Mutating a minibinder against a TIGR03089 family protein

The target is a TIGR03089 family protein from Propionibacteriales, or possibly one domain of it.

Target sequence: MSELIGARLRRRVRTAGAVPLLTYYEPATGARTELSAVTLLNWVDKTSHLLDELGVQPGDVVRLALAEEAPGHWVTAVWELACWQVGAAVAVGHPAGAALVVTGPAWAAHADADVDVLACSLHPLGLPFGAGLPPTVSDYALEVRGQPDVYPAAPQSGLAPAWSDPERRLSQAELVELDPGPAGSRRLVRPDSPWPTAVEAVLRPLLAGGSAVVVAGPATEDQLARICRDERVLA

Starting design, an 83-residue minibinder: RRRRDDDDDDDDDRMNQTHELRDPDTGRATRIELDLVYDPGDDRLVADLTVHDGPTPLALEQIAELREIAARHDIILLRERVR

Folding the sequences together gives this model.
Amino acid sequence: MSELIGARLRRRVRTAGAVPLLTYYEPATGARTELSAVTLLNWVDKTSHLLDELGVQPGDVVRLALAEEAPGHWVTAVWELACWQVGAAVAVGHPAGAALVVTGPAWAAHADADVDVLACSLHPLGLPFGAGLPPTVSDYALEVRGQPDVYPAAPQSGLAPAWSDPERRLSQAELVELDPGPAGSRRLVRPDSPWPTAVEAVLRPLLAGGSAVVVAGPATEDQLARICRDERVLA
Amino acid sequence: RRRRDDDDDDDDDRMNQTHELRDPDTGRATRIELDLVYDPGDDRLVADLTVHDGPTPLALEQIAELREIAARHDIILLRERVR
Repeated sequence: MSELIGARLRRRVRTAGAVPLLTYYEPATGARTELSAVTLLNWVDKTSHLLDELGVQPGDVVRLALAEEAPGHWVTAVWELACWQVGAAVAVGHPAGAALVVTGPAWAAHADADVDVLACSLHPLGLPFGAGLPPTVSDYALEVRGQPDVYPAAPQSGLAPAWSDPERRLSQAELVELDPGPAGSRRLVRPDSPWPTAVEAVLRPLLAGGSAVVVAGPATEDQLARICRDERVLA
Repeated sequence: RRRRDDDDDDDDDRMNQTHELRDPDTGRATRIELDLVYDPGDDRLVADLTVHDGPTPLALEQIAELREIAARHDIILLRERVR
């Protein structure tokens, strides 16, 4: 029986919790953020509690505008995994009946939504926005840090919807039926569209027992070569 | 405002992620350890920041921004250490 993606993250924590799972680079800002499996699960568990507090139920749809704004960002990965852990579907585009909108610095486009809006600052150090969010938009960095550390995750159905975009609708079982690629591989990911990036940065690393090094935005060949050498990513 | 569970020890260990900021001119990286903990007694965040390997101008800009954000959001800077 194949474990669903949430259970795979939890197993990775038990077997290799201190090993880097997701490393995120923004060469244009000079920022690098590294998360072990333990640290990633802690963010996912706190975010799962936040989803519960906001009333997101199994089977609900979360509009993850953040996945369009910042595909492959480590905060985007946290939201994807948290949605799947609570049994919610991640939707890209304009889904009907979303229970929540999650966005980034471009939050103003969503400020008039008829559901809760959480905005993620994507600050290199994970800090909240400065002043200025309207009352209708909540600051994720402020809201998530007050959440409990451990989430009592319930088993999810493999038939539960997990991903929706204009081109595809996928169940939780279909997330883990992907070809994992080489066992233990550490892969370089250059973000592009939301689904291929989620596959390479989040799903395949968990399925293969490997890891991802994401390099977002402009990067020179020298920067990429240095990153691959420093992170021990094989060409 | 939400309240934390009573398991504070796990929160401190689990939220400690590694950040680096690389100066584009020198290639020198500053490693930053940031631990943000919710204090349910005061209903605010407490920050513990350690800057390793001597700060770069880019890292100092980010630290200055942290201080501004902390002041605006009632985040208590418990410690700032530079090595």

All structures and changes in binding come from a computational model judging predicted interfaces, and none is measured.

The binder's first strand lies along the target's G30 to E34, pairing backbone to backbone, while binder M15 and Q17 reach target W43. Its second and third strands meet target R145, and its helix rests against the target loop from H123 to A131. Each step mutates the reference, the best design so far, and mutated positions are always the binder's.

Step 1. Problem: What does Q to F at position 62, in the helix, do? Solution: The design ranks worse and is set aside. Q62 hydrogen bonds to target H123, whereas the ring packs on target H123, P124 and L125. The binder shifts, and its Q17 and H19 lose hydrogen bonds to target W43 and P124. In this setting, those losses may outweigh the added packing.

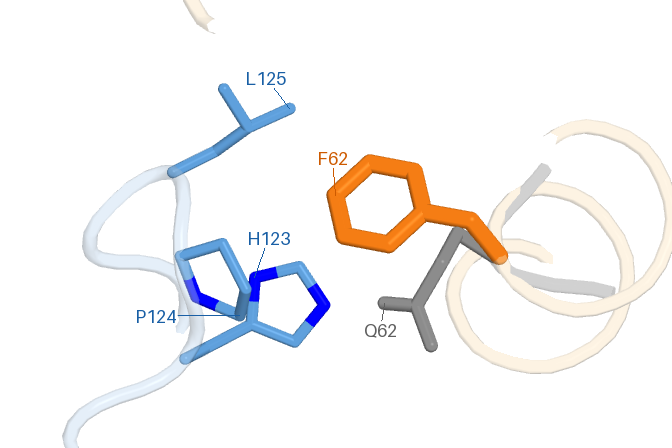
Q to F at position 62 beside target H123, P124 and L125, with the old side chain gray, the new one orange and target residues blue. Here and below, any dashes link polar atoms that lie close in one sampled model; the text goes by what most predictions agree on, which may be fewer bonds.

Step 2. Problem: How does the first strand take H to V at position 19 with E to T at position 20? Solution: The pair ranks better and becomes the reference. V19 gives up histidine's hydrogen bonds to target T33 and P124 and packs on target P124 and L125. T20 keeps the backbone pairing with target R32. Both new residues are beta-branched and suit strands, which may help, but their effects cannot be separated.

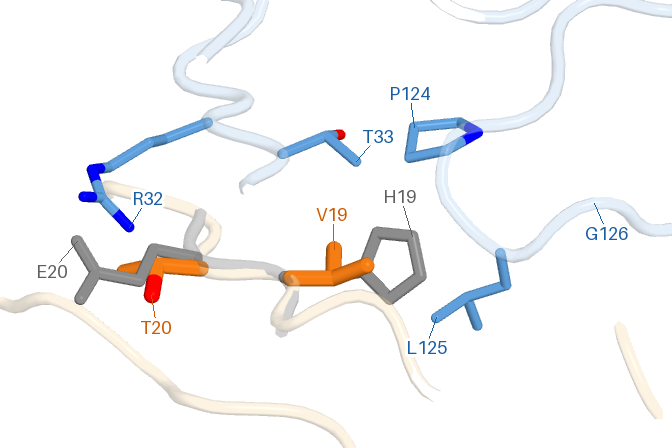
H to V at position 19 and E to T at position 20, near target R32, T33, P124 and L125.

Step 3. Problem: What follows from L to A at position 45, in the third strand? Solution: Binding is more likely, by the model, and A45 is carried forward. Leucine packs on target R145, which alanine only grazes. Binder D12 gains a backbone hydrogen bond to target K46, and binder Q17 and V19 settle on target L125 and A31. Binder T18 loses its pairing with target E34, and Q17 leaves target T33 and L35. Removing bulk may let the sheet seat differently.

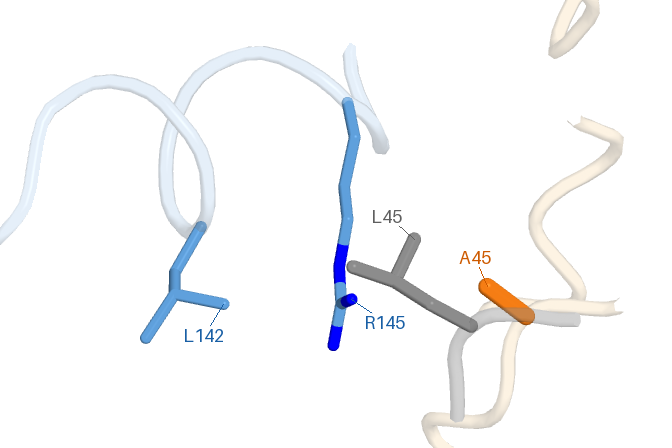
L to A at position 45, with target L142 and R145.

Step 4. Problem: Consider R to H at position 14, D to L at position 43 and H to R at position 73. How do they fare? Solution: The design ranks far worse and is dropped. The model cannot place it reliably. In the reference, strand residues R14 and D43 barely reach the target, while H73, in the helix, packs on target P128 and L142 and hydrogen bonds to the backbone of target F129. Disturbing that fit is a plausible but unproven cause.

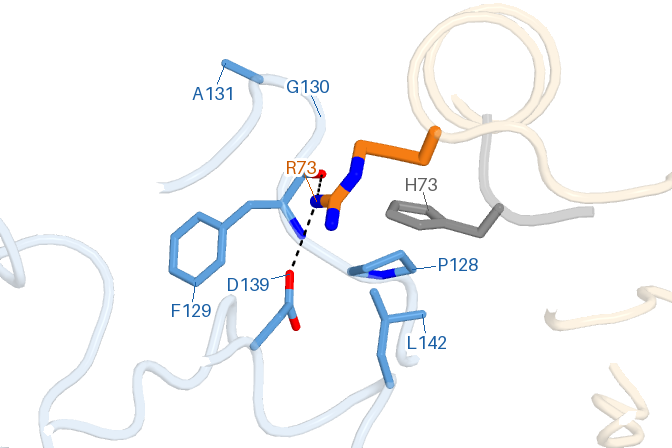
H to R at position 73, near target P128, F129 and L142.

Step 5. Problem: What is the effect of L to V at position 66, in the helix? Solution: It ranks better, and the reference now includes V66. Both side chains pack on target L127, so the contacts do not explain the gain. Perhaps the shorter one fits more comfortably against the loop.

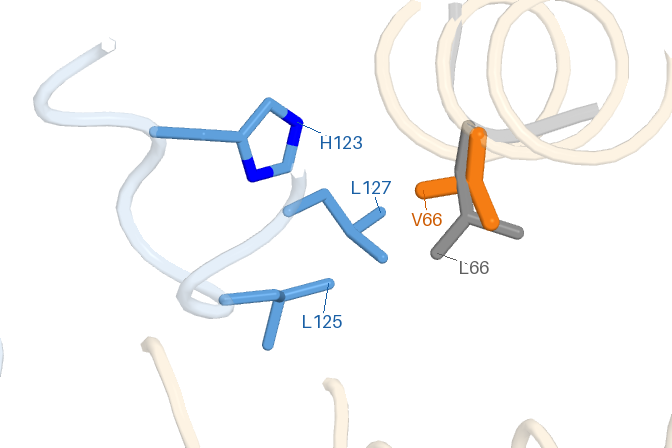
L to V at position 66, beside target H123, L125 and L127.

Step 6. Problem: What happens with D to Y at position 43, Q to E at position 62 and R to L at position 72? Solution: The model finds binding far less likely, so the reference stays. No dependable pose emerges. In the reference, D43 skims target R145, Q62 hydrogen bonds to target H123, and R72 hydrogen bonds to the backbone of target G130. Leucine's side chain cannot make that last bond, though any of the three mutations could be responsible.

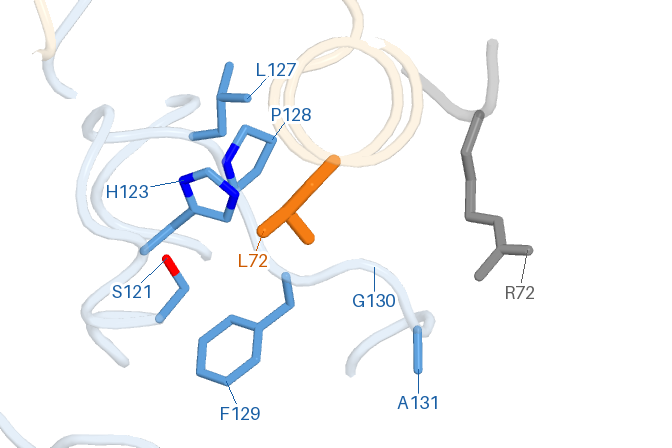
R to L at position 72 near target F129, G130 and A131, with the variant laid onto the reference pose.

Step 7. Problem: How does H to I at position 73 compare? Solution: It ranks far worse and is discarded. Histidine both packs on target P128 and L142 and bonds to the backbone of target F129, while isoleucine holds no stable contact with the target. This site appears to need a polar group that can reach the loop's backbone, which a hydrocarbon cannot supply.

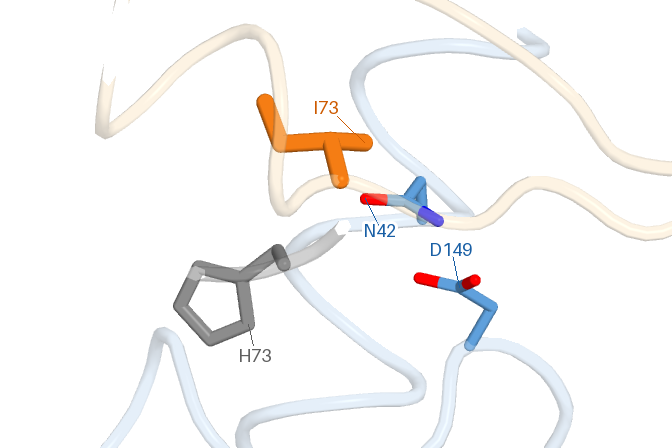
H to I at position 73, with target N42 and D149 and the old binder laid onto the new pose.

Step 8. Problem: What comes of Y to P at position 38, in the second strand? Solution: The variant is less likely to bind, by the model, and Y38 stays. Proline still packs on target R145 and G146, and binder D43 gains a backbone hydrogen bond to target R145, so the contact pattern offers no explanation. Proline lacks tyrosine's broad face and a backbone NH, which may cost surface or strand stability.

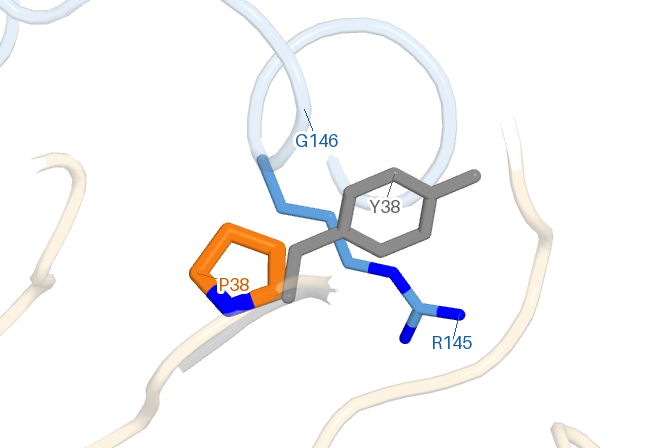
Y to P at position 38, against target R145 and G146.

Step 9. Problem: What does R to E at position 22, in the first strand, change? Solution: The ranking is about the same, and R22 is retained. Glutamate turns a like-charge encounter with target R226 into a salt bridge and keeps the backbone pairing with target G30. The charge seems to matter little, perhaps because water screens it.

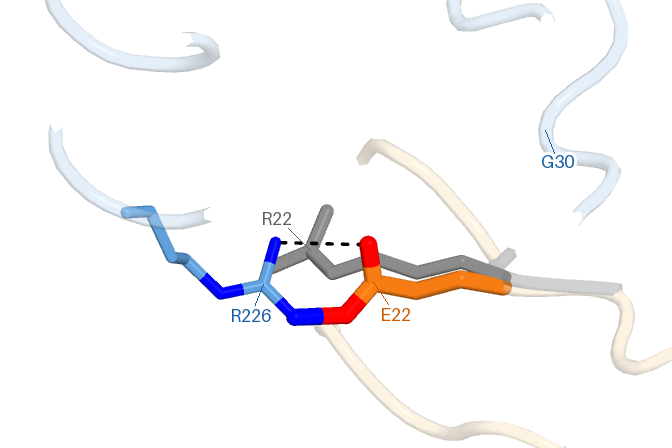
R to E at position 22, with target G30 and R226.

Step 10. Problem: How does Q to M at position 17, in the first strand, fare? Solution: It ranks about level with the reference, which stands. Methionine replaces a hydrogen bond to target W43 with packing on that ring, and still touches target W74 and L125. The two kinds of contact seem roughly interchangeable here.

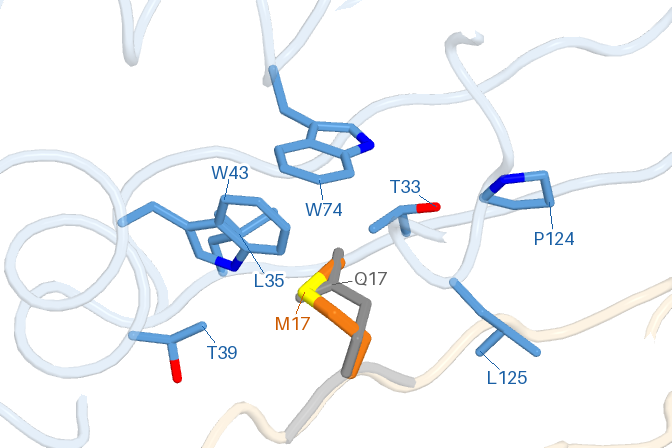
Q to M at position 17, near target W43, W74 and L125.

Step 11. Problem: Take R to M at position 14, I to L at position 32 and L to Y at position 49, one in each strand. What results? Solution: The combination ranks far worse and is abandoned. Its placement on the target is uncertain. The original residues make only glancing contact, R14 with target N42, K46 and D149, and I32 and L49 with target L125. Lost contacts thus explain little, and the binder's own packing may be disturbed.

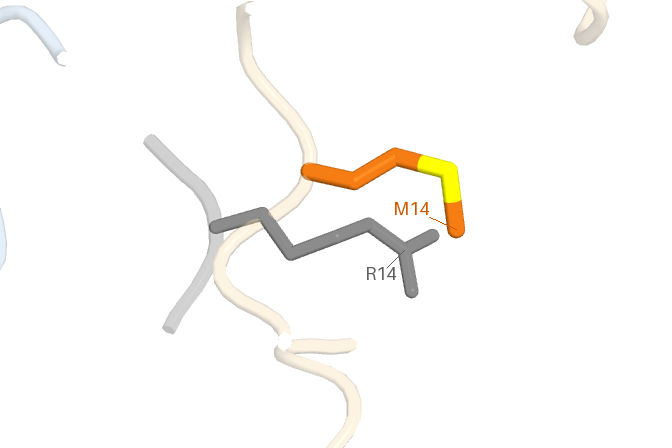
R to M at position 14, with the variant laid onto the reference pose and no target residue close enough to draw.

Step 12. Problem: What about V to M at position 19 with Y to E at position 38? Solution: By the model, binding becomes less likely, and neither is kept. M19 stays on target P124 and L125 but loses target A31. E38 adds a salt bridge with target R145 and a hydrogen bond to the backbone of target G146. These apparently fail to make up for losing the compact valine, the aromatic ring, or both.

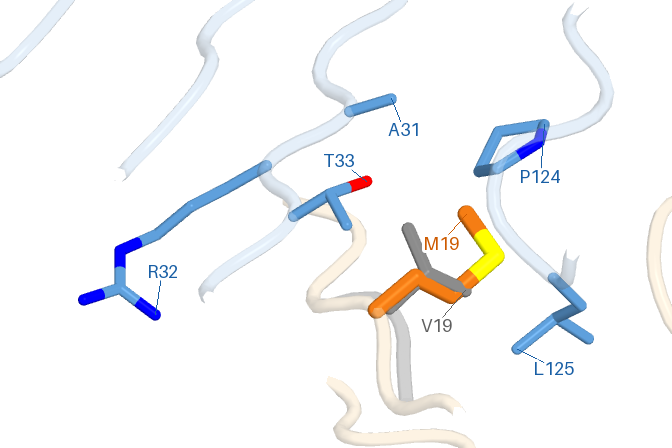
V to M at position 19, near target A31, P124 and L125.

Step 13. Problem: What does D to F at position 5, in the opening loop, do? Solution: The ranking hardly moves, and the reference is unchanged. Neither residue keeps in contact with the target, so the ring presumably has nothing there to pack against.

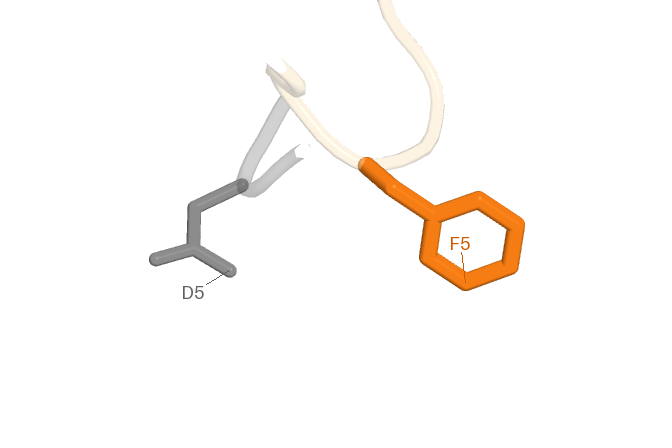
D to F at position 5, with the old binder laid onto the new pose and no target residue close enough to draw.

Step 14. Problem: How do D to P at position 11 and V to W at position 19 perform? Solution: They rank worse and are left behind. Loop position 11 only brushes target D149 either way. W19 keeps valine's contacts and adds target H123, but binder Q62 and E65 lose their hydrogen bonds to that histidine, and binder I69 leaves target L127. The large ring may crowd the helix, although proline could contribute.

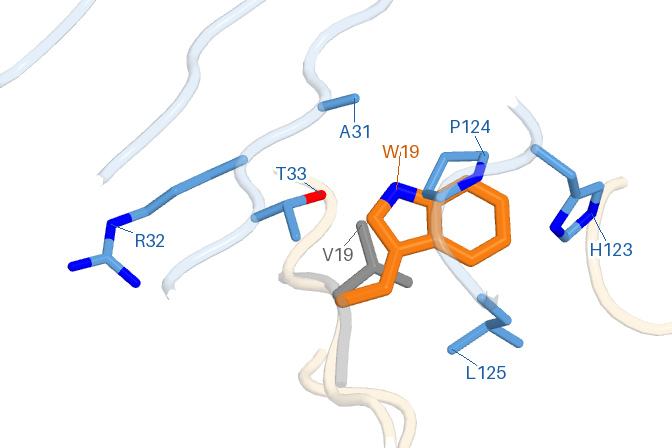
V to W at position 19, near target A31, H123, P124 and L125.

Step 15. Problem: What follows from D to T at position 13, Y to F at position 38 and Q to F at position 62? Solution: Together they rank better and form the new reference. D13 barely meets the target, whereas T13 hydrogen bonds to the backbone of target R145 and packs on target G146 and Q147. Binder R14 gains backbone hydrogen bonds to target K46 and D149, and removing an acid near D149 may ease repulsion. F38 keeps tyrosine's packing, and F62 trades its hydrogen bond for packing on target H123, P124 and L125. Since F62 alone ranks worse in step 1, it either suits the altered binder or is a cost its partners outweigh.

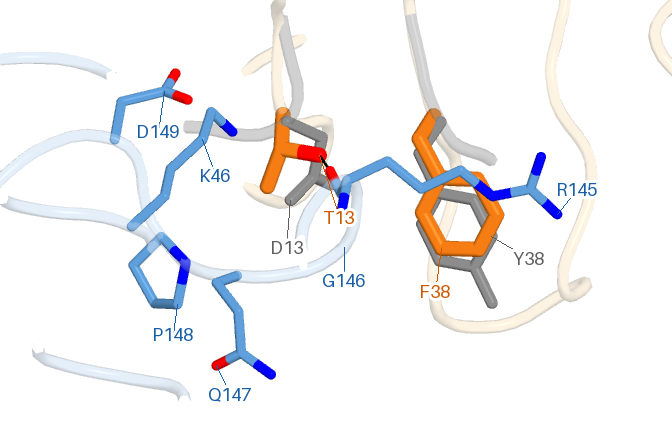
D to T at position 13 and Y to F at position 38, near target K46, R145, G146, Q147 and D149.

Step 16. Problem: What is the result of Q to F at position 17, V to F at position 19 and F to T at position 38? Solution: This design is far less likely to bind, by the model, and the reference holds. F17 loses the hydrogen bond to target W43 and the packing on target W74. F19 adds target T33, and T38 bonds to the backbone of target R145. Binder T13, R14 and L21 all lose contacts, suggesting that the neighboring rings unsettle the first strand, though losing the ring at 38 may also count.

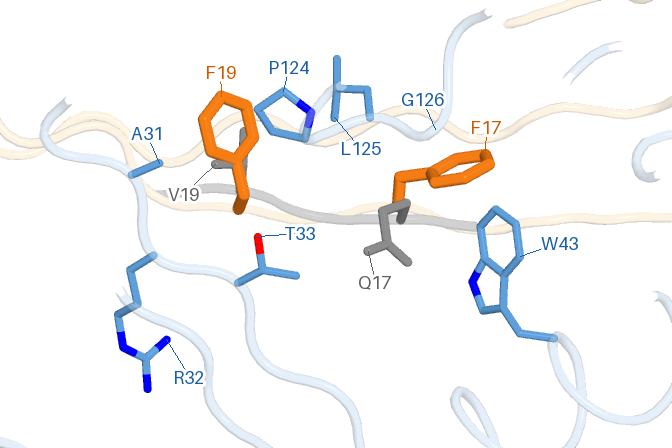
Q to F at position 17 and V to F at position 19, near target T33, W43, P124 and L125.

Step 17. Problem: How do R to F at position 14 and H to N at position 73 compare? Solution: They rank much the same as the reference and are not adopted. F14 keeps the backbone bonds to target K46 and D149 and adds packing on D149. N73 reproduces histidine's packing and its bond to target F129, consistent with this site favoring a compact polar side chain.

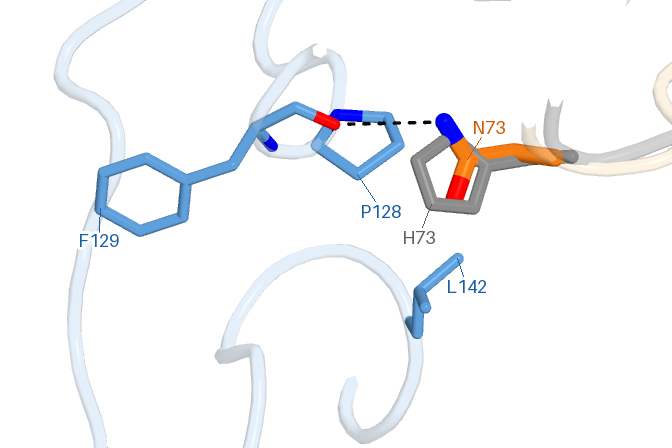
H to N at position 73, with target P128, F129 and L142.

Step 18. Problem: What happens with L to E at position 21 and E to D at position 65? Solution: The pair ranks worse, leaving the reference in place. E21, in the first strand, still packs on target A31, and D65, in the helix, still hydrogen bonds to target H123. The contacts leave the decline unexplained, but a charge may suit alanine's methyl group poorly, and aspartate is less favorable in helices than glutamate.

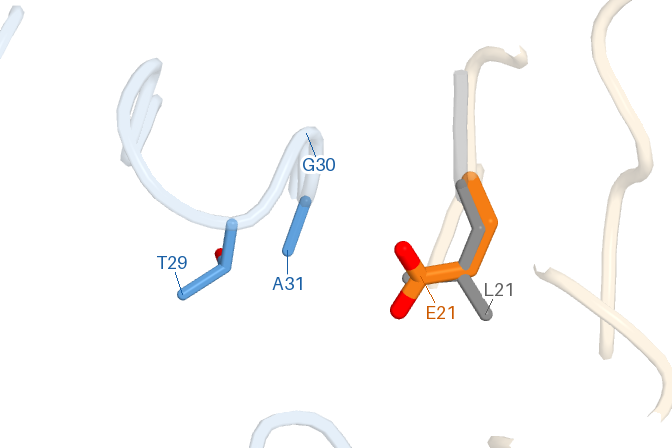
L to E at position 21, beside target T29, G30 and A31.

The best design is the reference from step 15. It ranks far better than the start, has a confidently predicted interface, and carries the mutations of steps 2, 3, 5 and 15: T13, V19, T20, F38, A45, F62 and V66.

Final design: RRRRDDDDDDDDTRMNQTVTLRDPDTGRATRIELDLVFDPGDDRAVADLTVHDGPTPLALEFIAEVREIAARHDIILLRERVR

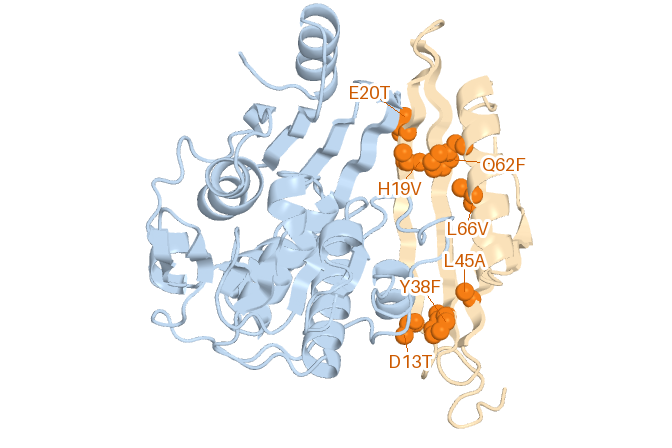
The final complex, with the target pale blue, the binder pale orange and side chains that differ from the start as orange spheres.

For this target, the predictions favor a binder strand whose positions 20 and 22 pair with the backbone of target R32 and G30. Along that strand, they favor compact V19 against target A31, P124 and L125, and glutamine or methionine at 17 by target W43 and W74. Binder M15 and L21 supply further nonpolar packing. Near target R145, the preferred designs have T13 bonding to the backbone, an aromatic ring at 38 and little bulk at 45.

On the helix, the predictions favor a small hydrophobic residue at 66 against target L127, and histidine, or probably asparagine, at 73 to reach the backbone of target F129. The best design also retains the hydrogen bonds of binder E65 and R72 to target H123 and G130, while the value of F62 remains uncertain.

The predictions argue against isoleucine at 73 and proline at 38. They also disfavor large residues at 19, though those appear only alongside other mutations. Added salt bridges to target R145 or R226 bring no predicted gain in the designs tried.